Designing a minibinder against an HTH merR-type domain-containing protein

The target is an HTH merR-type domain-containing protein: MNIKEVSEKYEIPADTLRYWERIGAIPPVQRSASGYRDYDEEDQQWVYWTNCMRKAGVSLERIVEYIDLFKAGDQTIPTRKALLKEQLAVIKEHLAEIQKMYDALDEKITHYEEHMLEYEGKLKIRKEETLK

The starting binder is: GRRREEEGESDEEMWRRIDRKARRAARIVAEHFRLDAEDPDAPDPADLPRRIAGFARYVAPDLLSHREFRAFSAAGGLRALPAEVTRLLFFDQ

Folding the sequences together gives this model.
């Protein structure tokens, strides 16, 4: 599969795919006799995985680090797991911030009518007091 | 990982940090496009302005925290970044 086809299939710009390969955020992609990239099934699995990690907020530096450890062999599995746990903790912090924003807006919406009715109630009480 | 600076940081200190990261992003993007000449998979040069803008918008969030990126974007930084890349590619070298 050429780079244009991969770009369209995974909705990733060709510039991004070329950059990932250059920095080691995906393993090297084999080349045709003419020098064009030819992505096999394994290459496409790496493209998918890296894209998923990026969408989850994992930095490219950490993805590169993970791939280097993966290439070093099975002895790095505990280190790889620890790295992924660190990134999960970062993602959890971002999720908590978004949750706080969601809860604040939800609270405002839930009590919006009560706030407006309470304001109207204060006007009615003041109006009744002035008539006496 | 990247962390927000501690409480008590001045706005000036924060913006110097954002500016430093934005200049680093511009250099990363410019280097990527300098390598196009040797890559048979490099897209059509006629698309270069759009590719610069799109790729700069990809690189900047990787270097900035969420809050830094929001501040940078609100100040027009995403518009300014492609212009800086263009300057590095065509007028600085």
């Amino acid at each position: 599969m050429n780079i244009k086809e991969v770009s369209e299939k995974y909705e990733i710009p060709a510039d991004t795919l070329r950059y990932w390969e250059r920095i080691g955020a995906i393993p090297p992609v084999q080349r045709s006799a003419s020098g064009y990239r030819d992505y096999d099934e394994e290459d496409q699995q790496w493209v998918y995985w890296t894209n998923c990690m990026r969408k989850a907020g994992v930095s490219l530096e950490r993805i590169v680090e993970y791939i280097d450890l993966f290439k070093a062999g099975d002895q790095t599995i505990p280190t790889r797991k620890a790295l992924l746990k660190e990134q999960l903790a970062v993602i959890k912090e971002h999720l908590a911030e978004i949750q706080k924003m969601y809860d604040a807006l939800d609270e405002k919406i839930t009590h919006y009518e009560e706030h407006m009715l309470e304001y109207e109630g204060k006007l009615k009480i003041r109006k009744e007091e002035t008539l006496k | 990982g990247r962390r927000r600076e501690e409480e008590g940081e001045s706005d000036e200190e924060m913006w110097r940090r954002i500016d430093r990261k934005a200049r680093r992003a511009a250099r990363i993007v410019a280097e990527h496009f300098r390598l196009d000449a040797e890559d048979p998979d490099a897209p059509d040069p006629a698309d270069l302005p759009r590719r610069i803008a799109g790729f700069a918008r990809y690189v900047a969030p990787d270097l900035l925290s969420h809050r830094e990126f929001r501040a940078f974007s609100a100040a027009g930084g995403l518009r300014a970044l492609p212009a800086e890349v263009t300057r590095l590619l065509f007028f600085d070298q």

None of these binders has been made or assayed, so every structure and outcome is a prediction.

1. What does D39L do to a binder loop whose Asp39 forms salt bridges with target Arg18 and Arg37? Predicted binding is far weaker than for the parent sequence, here the starting binder. No reliable pose emerges, probably because leucine cannot pair with either arginine.

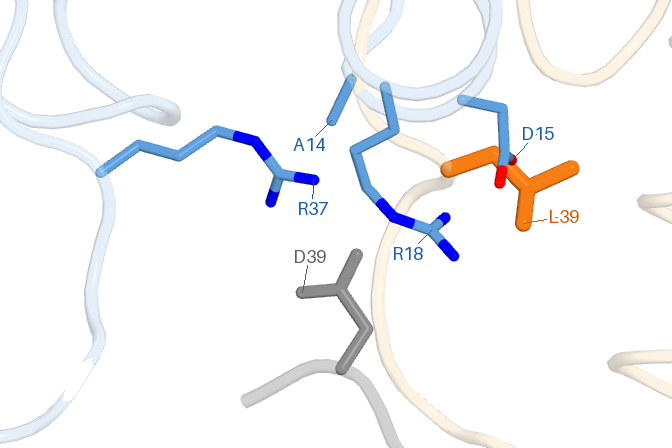
D39L overlaid on the parent pose near target Arg18 and Arg37, with the old side chain gray, the new one orange and target residues blue. The close-ups each come from a single predicted structure, whose polar contacts are dashed; some don't hold up in repeat predictions, and the text doesn't count them.

2. In the binder's third helix, Arg51 pairs with target Asp15, and Phe55 rests on target Asp15 and Tyr19. How does R51V/F55L fare? It scores far below the parent sequence and has no dependable pose. Losing the salt bridge is a plausible cause, though this design cannot separate the swaps.

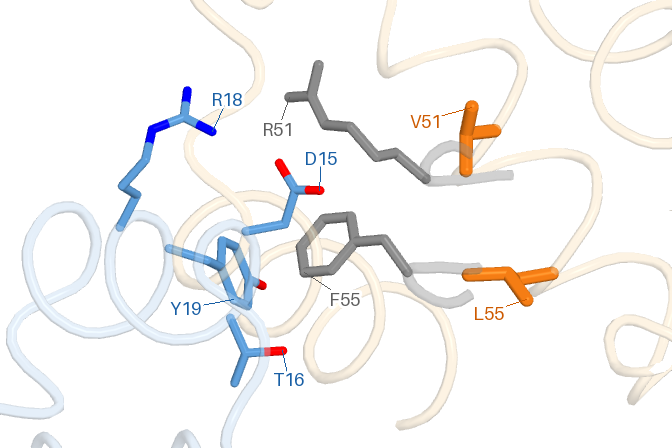
R51V/F55L overlaid on the parent pose near target Asp15 and Tyr19.

3. Binder Gly54, in the same helix, makes no lasting target contact, so does G54R matter? Predicted binding is stronger, and this design becomes the parent sequence. The arginine reaches target Pro13, apparently adding packing where there was no side chain.

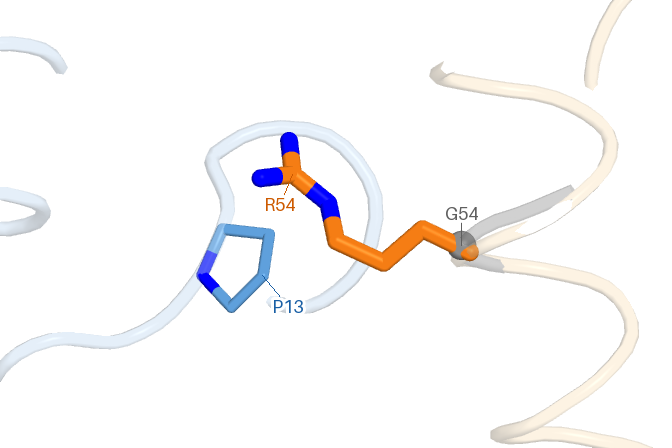
G54R beside target Pro13.

4. What follows from R51K, given that binder Arg51 bridges to target Asp15 close to the like-charged target Arg18? The swap is predicted to weaken binding greatly. Lysine keeps the salt bridge, but binder His32 and Phe55 lose contact with Asp15, while new bonds form to target Arg22. Charge alone seems insufficient; arginine's broad, flat tip may organize this patch.

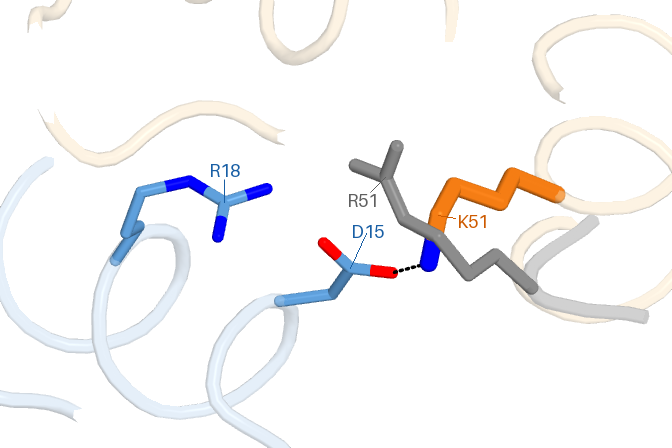
R51K beside target Asp15 and Arg18.

5. Binder Tyr58, further along the helix, lies against target Thr16, Trp20 and Leu60 and hydrogen-bonds to target Trp20 and Arg54. What about Y58H? The design scores below the parent sequence. Histidine touches only target Pro13, and binder Asp62 loses its hydrogen bond to the target's Leu60 backbone. The smaller ring probably cannot span tyrosine's site.

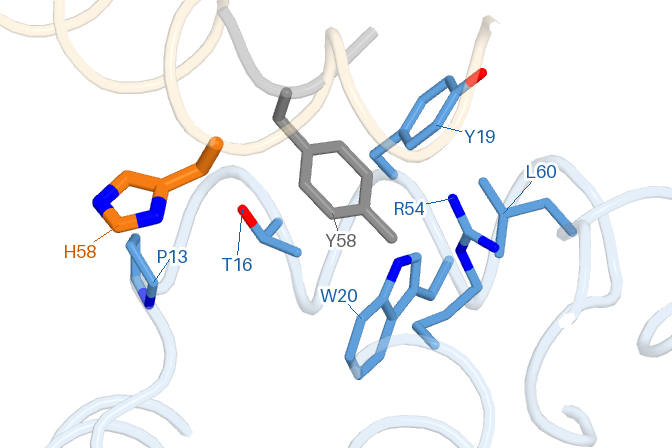
Y58H among target Pro13, Thr16, Trp20, Arg54 and Leu60.

6. What if R51E reverses the charge of binder Arg51, the partner of target Asp15? Predicted binding is much weaker than for the parent sequence. Glutamate sits near Asp15, which also loses its contacts with binder His32. Repulsion has likely replaced attraction.

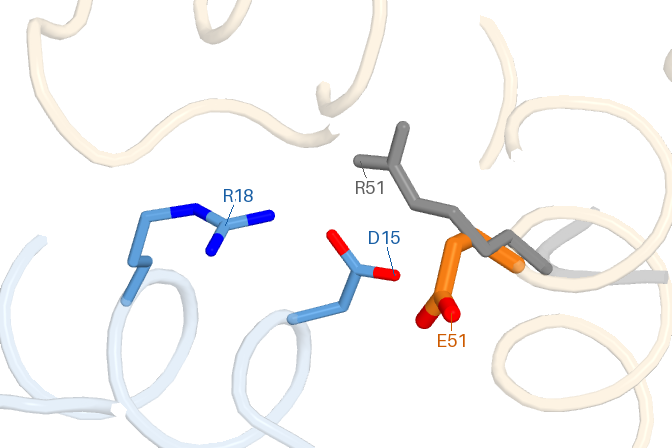
R51E beside target Asp15 and Arg18.

7. Where does R51Y/Y58M land, replacing both the arginine paired with target Asp15 and the tyrosine bonded to target Trp20 and Arg54? It scores far below the parent sequence, with no trustworthy pose to inspect. Removing both a charge and a hydrogen-bonding ring presumably costs two anchors.

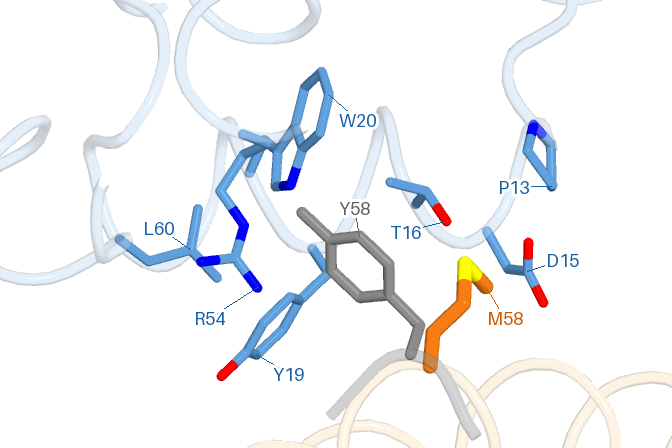
Y58M among target Thr16, Trp20, Arg54 and Leu60.

8. Binder Phe55 touches target Asp15 and Tyr19, while binder Arg79, in the fifth helix, has no stable contact. What comes of F55L/R79E? The pair is predicted to strengthen binding, and both swaps join the parent sequence. Leu55 keeps the Tyr19 contact, and Glu79 finds no steady partner. Binder Arg51 now packs against Asp15, and binder His32 and Asp36 gain bonds to target Arg22. The smaller leucine may let its neighbors settle, though neither swap is isolated. In hindsight, R51V looks the likelier problem in design 2.

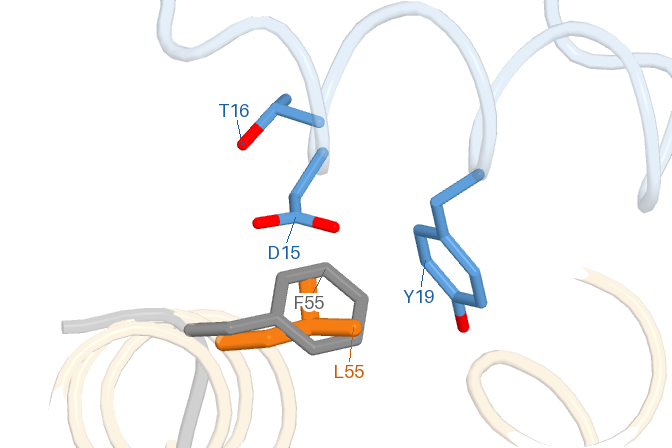
F55L near target Asp15, Thr16 and Tyr19.

9. In the binder's second helix, His32 hydrogen-bonds to target Asp15 and Arg22 and leans on target Arg18 and Tyr19; binder Pro61, in the third, has no regular partner. How does H32F/P61Q compare? It scores above the parent sequence and takes its place. Phe32 lies against target Arg18, Tyr19 and Arg22, Gln61 just grazes target Arg54, and binder Pro43 meets target Asp15. A nonpolar ring may suit the tyrosine and the arginines' hydrocarbon stems, but removing a helical proline could also help.

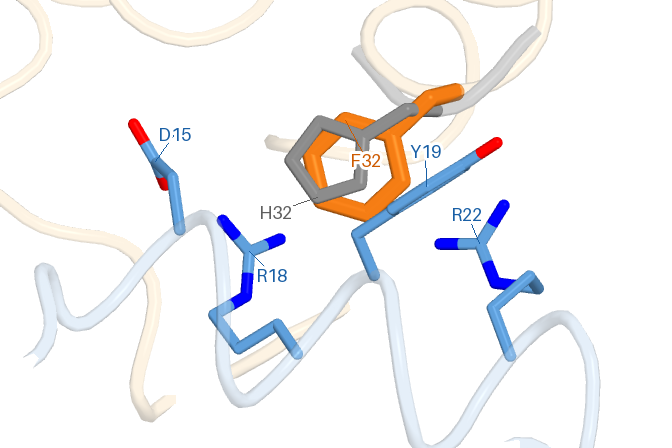
H32F among target Asp15, Arg18, Tyr19 and Arg22.

10. What happens with Y58D/H66P, when binder Tyr58 contacts target Thr16, Tyr19, Trp20 and Leu60, and binder His66, in the fourth helix, makes no sustained contact? Predicted binding is weaker than for the parent sequence. Asp58 makes only a hydrogen bond to Thr16, and Pro66 stays unengaged. Lost aromatic packing is the likely cost.

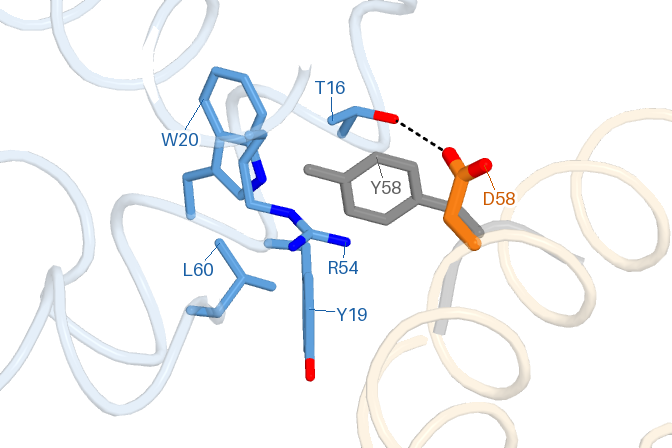
Y58D among target Thr16, Tyr19, Trp20 and Leu60.

11. Asp41, in the binder's loop, nestles against target Ile3, Tyr36 and Arg37, holding the last by a salt bridge and a backbone hydrogen bond. What does D41W bring? The design scores below the parent sequence. Tryptophan merely brushes Tyr36, and binder Pro43 leaves target Asp15, suggesting that bulk cannot replace those polar links.

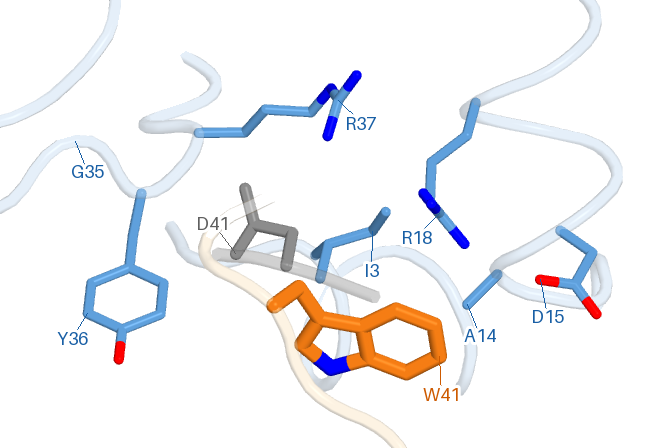
D41W near target Ile3, Asp15, Tyr36 and Arg37.

12. And Y58D alone, replacing the ring that lies on target Thr16, Tyr19, Trp20 and Leu60? It is predicted to weaken binding sharply against the parent sequence. Aspartate again bonds only to Thr16, and binder Asp39 stops packing against target Arg18. The missing ring probably explains the loss. H66P seems to soften it in design 10, for reasons the contacts do not make clear.

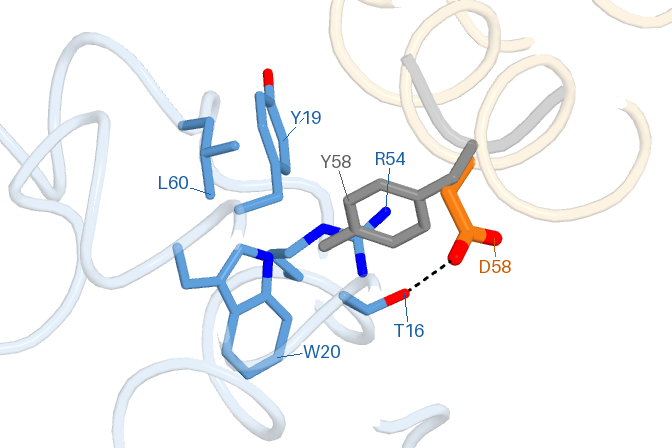
Y58D beside target Thr16, Tyr19, Trp20 and Leu60.

13. How does the small, polar swap D41T fare where binder Asp41 meets target Ile3, Tyr36 and Arg37? It scores below the parent sequence. Threonine hydrogen-bonds to target Arg31 and touches target Gly35 and Tyr36, but the links to Arg37 vanish, as do binder Asp39's salt bridges. Asp41 may therefore position the whole loop.

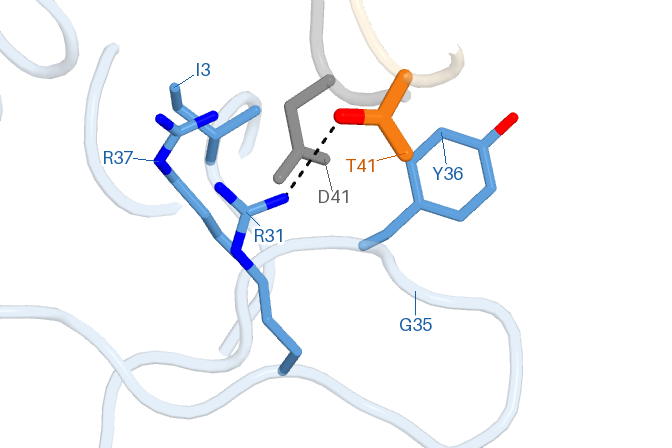
D41T near target Arg31, Gly35, Tyr36 and Arg37.

14. What of D41L/R51K, which alters the binder's partners for target Arg37 and Asp15? Predicted binding is far weaker than for the parent sequence. Leu41 rests on target Gly35, Lys51 scarcely reaches Asp15, and binder Asp39 again loses its salt bridges. Given the earlier designs at these positions, both swaps probably contribute.

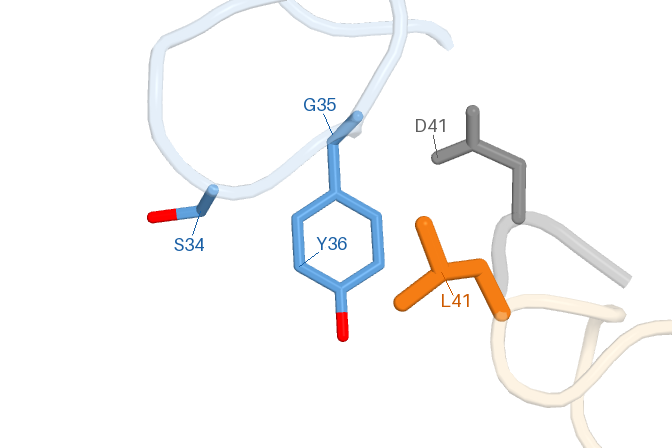
D41L near target Ser34, Gly35 and Tyr36, with the parent binder overlaid on the new pose.

15. Binder Asp39 pairs with target Arg18 and Arg37, and binder Arg54 touches target Pro13. What is the effect of D39Y/R54S? This design scores far below the parent sequence. Tyr39 holds no stable contact, Ser54 only skims Pro13, and binder Pro40 leaves target Tyr36. Lost charge pairing and shorter reach may both matter.

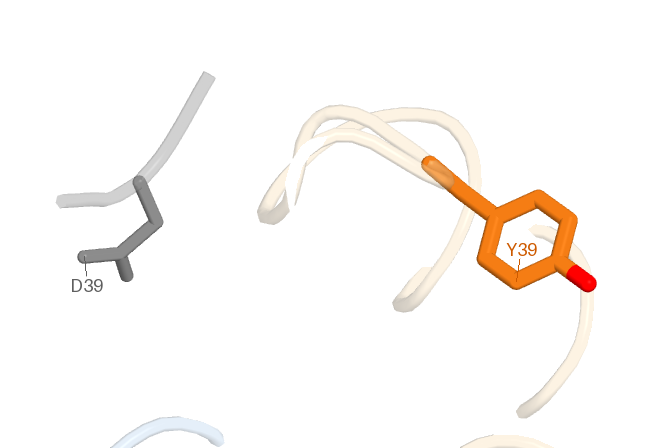
D39Y, with the parent binder overlaid on the new pose.

16. What does L35Y/V59P do, given that binder Leu35, in the second helix, lightly touches target Arg22, and binder Val59, in the third, sits against target Tyr19? Predicted binding is much weaker than for the parent sequence, and no convincing pose appears. Proline may distort the helix carrying Tyr58, although the added tyrosine could share responsibility.

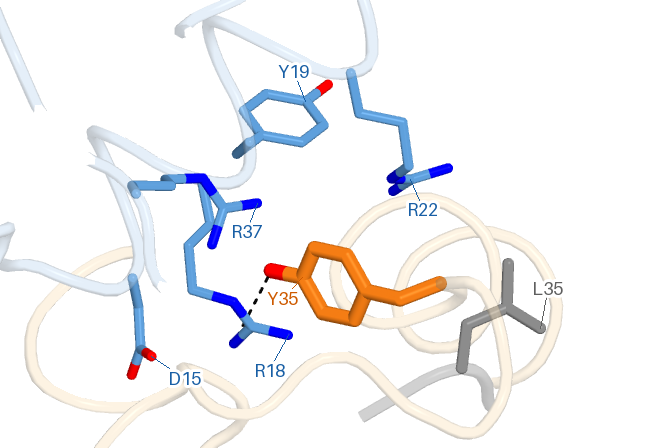
L35Y near target Arg18, Tyr19 and Arg22.

The best design overall is design 9, which carries H32F/G54R/F55L/P61Q/R79E and has far stronger predicted binding than the starting binder: GRRREEEGESDEEMWRRIDRKARRAARIVAEFFRLDAEDPDAPDPADLPRRIARLARYVAQDLLSHREFRAFSAAGGLEALPAEVTRLLFFDQ

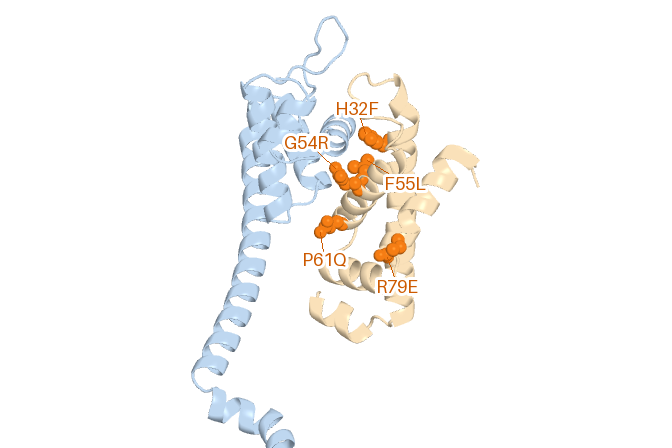
The final complex, with the target pale blue, the binder pale orange and side chains that differ from the start as orange spheres.

What, then, does this target want? The predictions favor aspartates at binder positions 39 and 41, facing target Arg18 and Arg37, and specifically arginine at 51, facing target Asp15. They also favor tyrosine at binder position 58, against target Thr16, Tyr19, Trp20 and Leu60, and a long side chain such as arginine at 54 to reach target Pro13. Around target Tyr19, the preferred design places the nonpolar binder residues Phe32 and Leu55, though each arrives with a companion swap.

The predictions argue against neutralizing either loop aspartate, replacing binder Arg51 even with lysine, trading binder Tyr58 for a smaller side chain and, less certainly, putting proline at binder position 59.